# Mutating a minibinder against an archease domain-containing protein

The target was the archease domain-containing protein from Candidatus Jorgensenbacteria.

Target sequence: MIPFKILEHTADMRIRVQGHTEEEVFQSAALALAAILYPEYEKFKKRPGEYEKIVIEAPDINILLVNFLNEVLSRSEINRKIYPRIKFLKFSPKSLETQIFGFPIDYFDEDIKAVTYHEAEIEQNKRGIFEVILTLDI

Starting binder: EIIKILLSKLKRYKKVFKEIFKAGGDDGSDFVEEMFDFVEKAIKKGLSPKKVTRVFKRFMRRLKDNKFIQSFLTIYLREVLKALR

Co-folded model of the target and the binder:
Amino acid sequence: MIPFKILEHTADMRIRVQGHTEEEVFQSAALALAAILYPEYEKFKKRPGEYEKIVIEAPDINILLVNFLNEVLSRSEINRKIYPRIKFLKFSPKSLETQIFGFPIDYFDEDIKAVTYHEAEIEQNKRGIFEVILTLDI
Amino acid sequence: EIIKILLSKLKRYKKVFKEIFKAGGDDGSDFVEEMFDFVEKAIKKGLSPKKVTRVFKRFMRRLKDNKFIQSFLTIYLREVLKALR
């Protein structure tokens, strides 16, 4: 399983995000944001980081994902950090309580305006892997 | 100086918005608190007006189906942007 793959990078950026569970899709999506913002993110793999807590509710899991990622994006901009790792304390289709682990950075490689709701629907493929295609407004 | 004025206006608007959500029977008090906290942090961290607006808009998108609240927040956004110019 490949956590994410950039499908195209034109006026918008489209990415495919995968996980063995819906929770893993959220983890893979957060990793994708971190990697797009800061390609050198892997240098932080073994560091503990500083955590922040996110609590979000939404009408369904697809809106929950987009709301979560937009909050991560806002925190990245405000704190000048990336958040490649998350830990769920509570997770359901309509709510989450999670810790995100931030690492300070000195530049952003991309200027992501938003994670859009456009066609963001988590589905299972033939192999039982959860997948979503996200459109990022660049 | 200007930052203090913006933060003071922000606190006033936050209180008004919390009362509106509460009066509407919506459990929006936590949402309003979170939104204004992020905007306040963005202002204190010195993010440009463009970036502050971006943070605010991300929260507004979570309310896209609530046109009453969106109209109110849009008016507030315009006042904040005027103060940031």

All structures and changes in binding described here were computed, not measured.

## 1. L47N

L47N was predicted to bind worse than the starting design, the initial reference. The binder's loop residue L47 had rested against target I78, and with asparagine there the binder could not be placed reliably. A polar amide is probably a poor partner for that hydrophobic side chain.

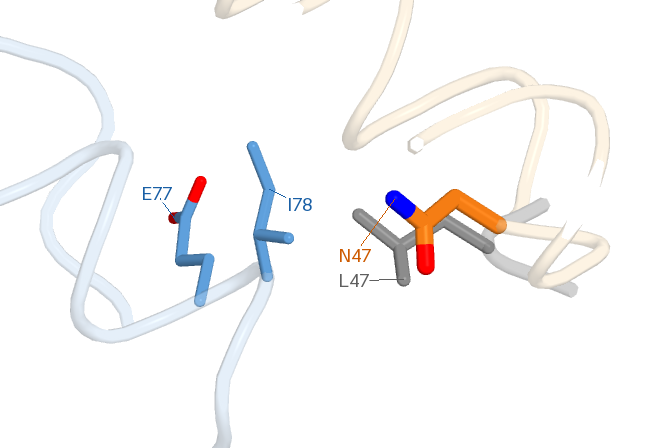
L47N overlaid on the reference pose near target E77 and I78, with the old side chain gray, the new one orange and target residues blue. These views use one predicted model apiece and draw its polar contacts as dashes; the description keeps to bonds found in a majority of the models.

## 2. E34T

E34T was predicted to boost binding and became the reference. E34, on binder helix 2, had held a negative charge close to target E71, whereas threonine made no persistent contact. Relief of that repulsion likely explains the gain, which came even though binder V55 lost its contact with target I78.

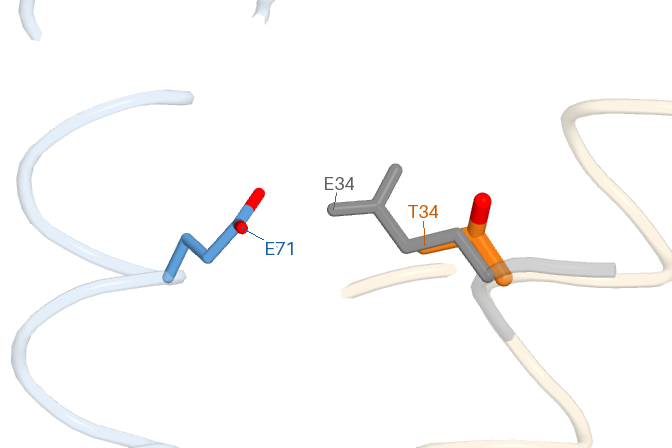
E34T beside target E71.

## 3. F38L+K45N

Predicted affinity increased with F38L+K45N, and both mutations were kept. On helix 2, F38 had spread across target E71, S74, R75 and I78, while the smaller leucine touched only R75 and I78. K45 had merely grazed target I78 and N79, but asparagine hydrogen-bonded to the I78 backbone. Binder K51 also gained a salt bridge to target D111, and binder V55 returned to target I78. Neither mutation was tested alone, so the credit could not be divided.

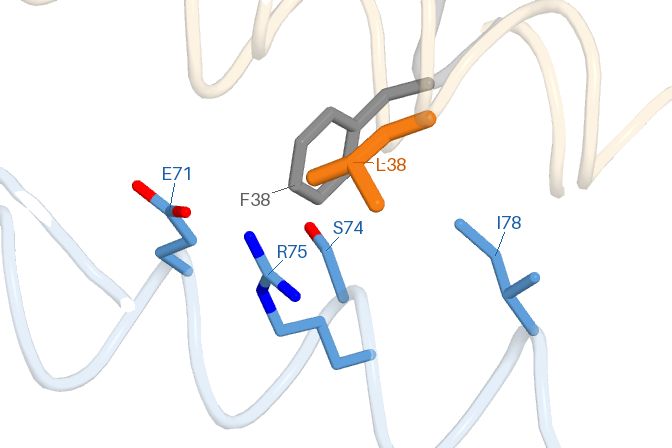
F38L with target E71, S74, R75 and I78.

## 4. R58K

R58K was predicted to be strongly deleterious. From helix 3, R58 had lain against target N70 and L73, formed a salt bridge with E77, and hydrogen-bonded to S74 and the backbone of I112 and K113. The mutant had no dependable binding mode. Lysine keeps the charge, but presumably could not replace the spread of hydrogen-bond donors on arginine's flat guanidinium group.

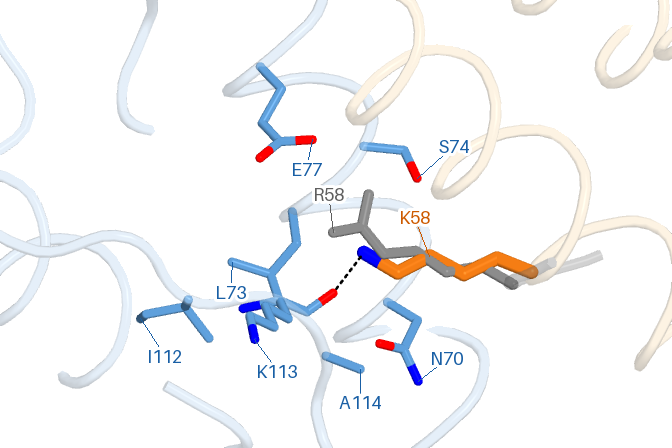
R58K among target N70, L73, S74, E77, I112 and K113.

## 5. R54K

R54K was predicted to bind far worse. R54, also on helix 3, had formed salt bridges with target E77 and D111 while leaning on K113. With lysine, the binder's position became uncertain, suggesting that arginine's reach and forked tip mattered between these carboxylates.

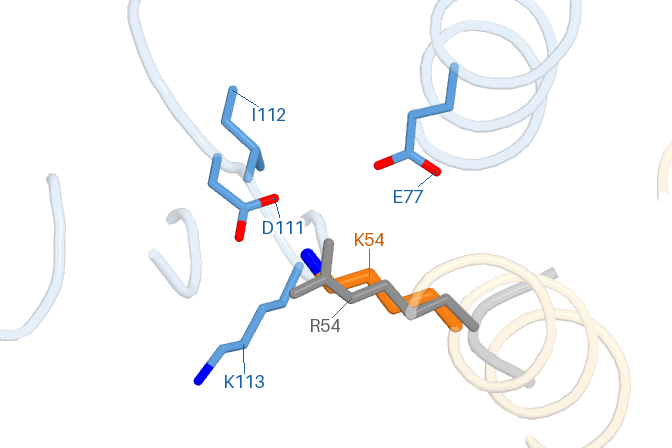
R54K superimposed on the reference pose, with target E77, D111, I112 and K113.

## 6. K64S

K64S was predicted to be neutral and was not retained. Neither side chain at this binder loop position engaged the target consistently, which fitted the lack of effect.

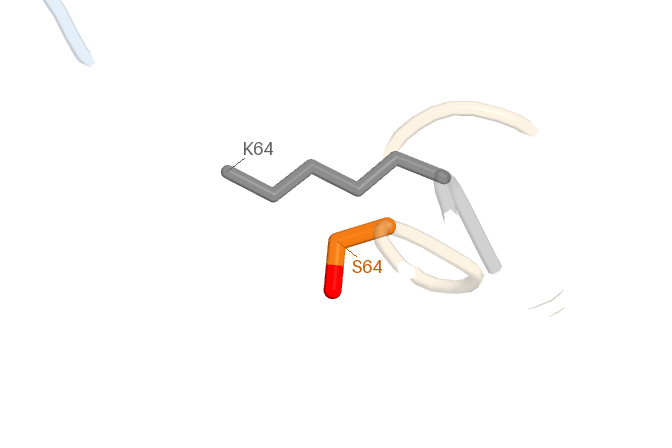
K64S, with no target residue near enough to draw.

## 7. L47F

The modelled interface deteriorated with L47F. The ring kept this loop's contact with target I78 and added E77, while binder D30 reached target V55 and binder K41 reached target I78. The salt bridge from binder K51 to target D111 disappeared. The bulkier residue may have shifted the binder into a poorer fit despite the added contacts.

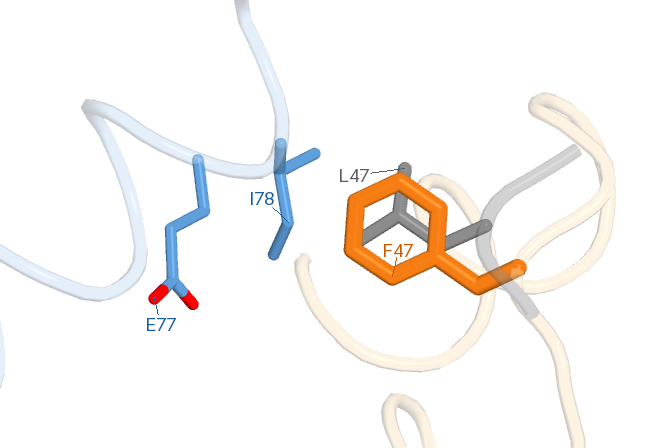
L47F next to target E77 and I78.

## 8. K51R+R58Q+R61W

Predicted affinity decreased sharply with K51R+R58Q+R61W, all on helix 3. In the reference, K51 had paired with target D111, R58 had held its network around target S74 and E77, and R61 had skimmed target A114 and Y117. No trustworthy complex emerged for the mutant. Given R58K, losing that arginine was the likeliest cause, although the other mutations may have contributed.

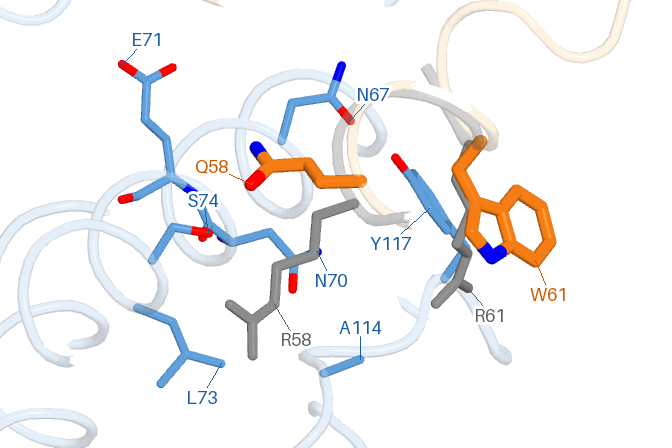
R58Q and R61W placed on the reference pose, near target N70, L73, S74, A114 and Y117.

## 9. R61P

R61P left predicted binding about the same, so the reference stood. Proline settled against target Y117, which arginine had only brushed. Binder K41 gained contact with target I78, and binder K51 lost its bridge to target D111. Proline often disrupts helices, but was perhaps tolerated here because helix 3 was near its end.

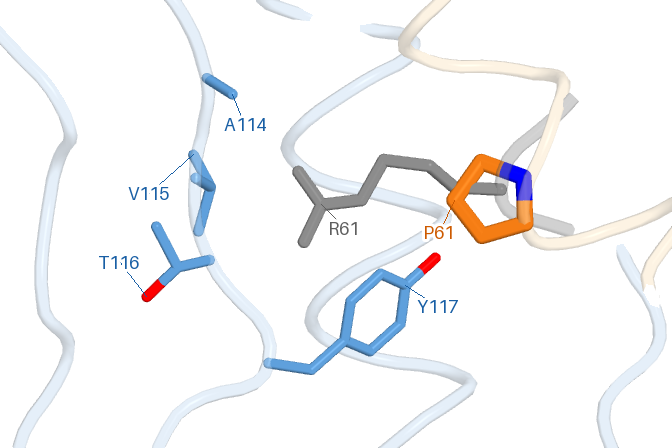
R61P with target A114, V115, T116 and Y117.

## 10. D26S+D27N+F56I

D26S+D27N+F56I was predicted to be beneficial and was carried forward. Neither the binder's loop positions 26 and 27 nor its helix 3 position 56 made lasting target contact before or after, and the bridge from binder K51 to target D111 was lost. The contacts did not explain the gain. Reduced negative charge or altered packing within the binder were possibilities.

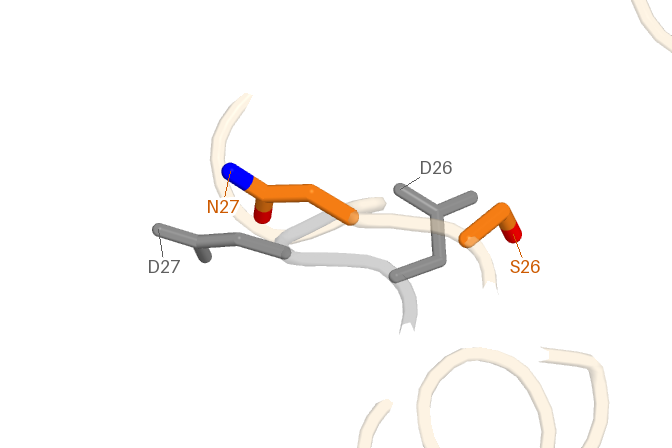
D26S and D27N, with no target residue within drawing range.

## 11. L38I

L38I was predicted to diminish binding. This helix 2 position stayed against target I78 but exchanged target R75 for E71. Isoleucine branches closer to the backbone than leucine, which may have suited both the binder helix and the target surface less well.

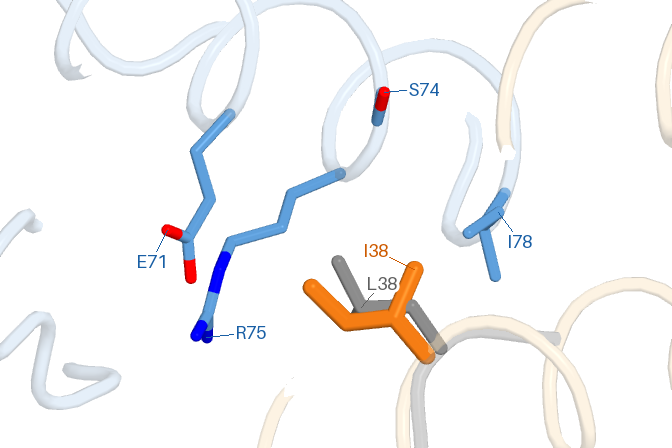
L38I facing target E71, S74, R75 and I78.

## 12. V55Q+R61L

The helix 3 mutant V55Q+R61L was predicted to bind worse. Glutamine kept valine's contact with target I78 and added hydrogen bonds to target S74 and E77, while L61 only grazed target Y117. However, binder L47 lost contact with target E77, and binder R58 with target N70. Glutamine may have intruded on R58's partners, though its effect was not isolated.

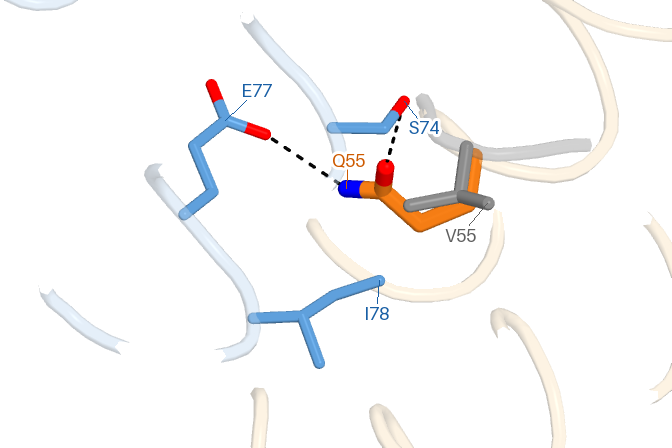
V55Q with target S74, E77 and I78.

## 13. A42Q

The modelled interface deteriorated severely with A42Q. The alanine methyl on helix 2 had sat directly against target I78, and the mutant found no convincing docked arrangement. There was probably too little room for a longer, polar side chain.

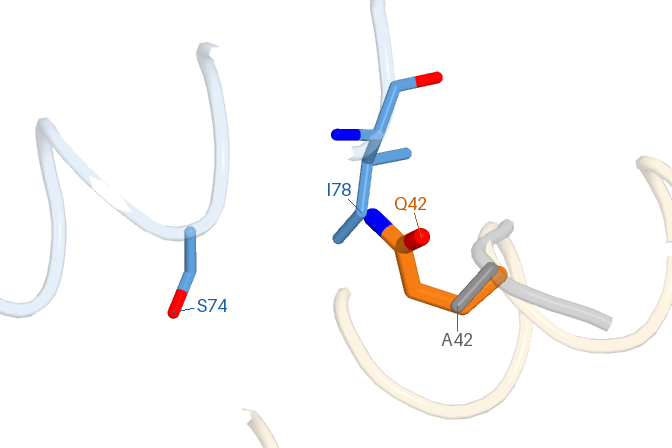
A42Q overlaid on the reference pose beside target S74 and I78.

## 14. S29D

S29D was predicted to bind better and became the reference. Neither residue at this helix 2 position held a target contact, but binder L38 now reached target E71 and binder K64 met target Y117. The effect seemed indirect. Aspartate can stabilize the start of a helix, which might have adjusted how helix 2 sat.

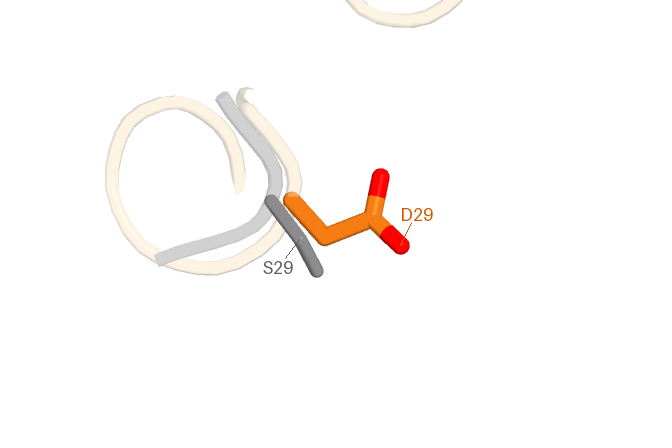
S29D, with no target residue close enough to show.

## 15. L10I+V16Q+R61P

L10I+V16Q+R61P was predicted to diminish binding greatly. Positions 10 and 16 on helix 1 had no regular target contact in either design, and proline again lay against target Y117. Binder L38, R62 and K64 lost their respective contacts with target E71, I56 and Y117. Because R61P alone had been neutral in an earlier reference, disturbed helix 1 packing was a plausible but unproven cause.

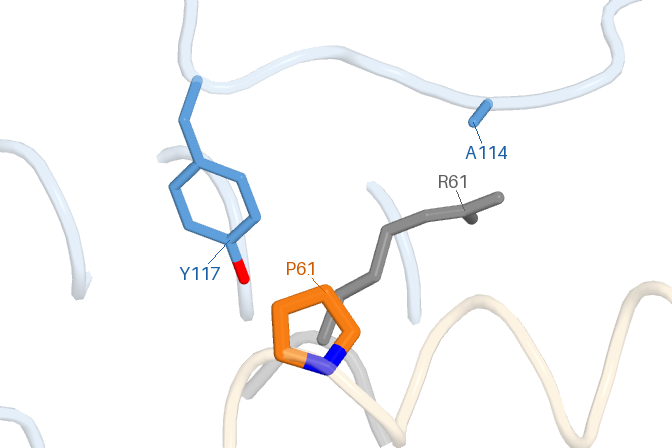
R61P near target A114 and Y117.

## 16. I20K

Predicted affinity decreased with I20K. Neither side chain at this helix 1 position engaged the target, yet binder L38, R62 and K64 again parted from target E71, I56 and Y117. Replacing a hydrophobic residue with a charged one may have unsettled the fold supporting the interface.

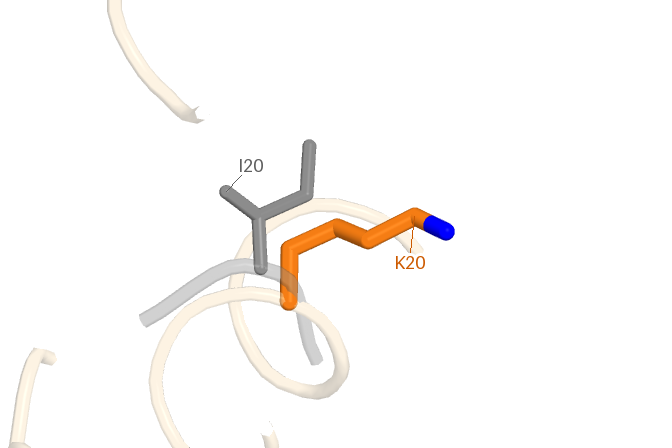
I20K, with no target residue near enough to appear.

## The best design and what the predictions favor

Mutant 14 was the best design and was predicted to bind far better than the start, with a confidently modelled interface. It carried D26S+D27N+S29D+E34T+F38L+K45N+F56I.

Final binder: EIIKILLSKLKRYKKVFKEIFKAGGSNGDDFVETMFDLVEKAIKNGLSPKKVTRVIKRFMRRLKDNKFIQSFLTIYLREVLKALR

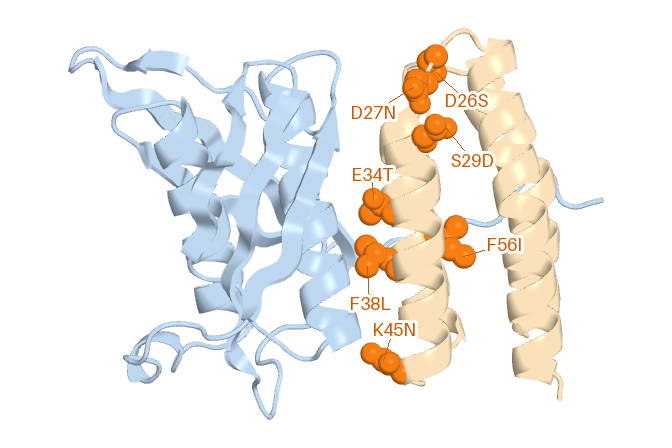
The final complex, with the target pale blue, the binder pale orange and side chains that differ from the start as orange spheres.

The predictions favor arginine at binder positions 54 and 58. R54 paired with target D111, and R58 linked the target helix at S74 and E77 to the backbone of I112 and K113. Lysine substituted for neither. Binder R62, never mutated, supplied a salt bridge to target E71.

Around target I78, they favor closely fitted aliphatic side chains on the binder: leucine at 38 and 47, a small alanine at 42 and, less certainly, valine at 55. Binder N45 added a hydrogen bond to the target backbone there, though its own benefit was not isolated.

They argue against a negative charge at binder position 34 facing target E71, against polar or oversized replacements at 42 and 47, and probably against polar replacements for the hydrophobic residues of helix 1.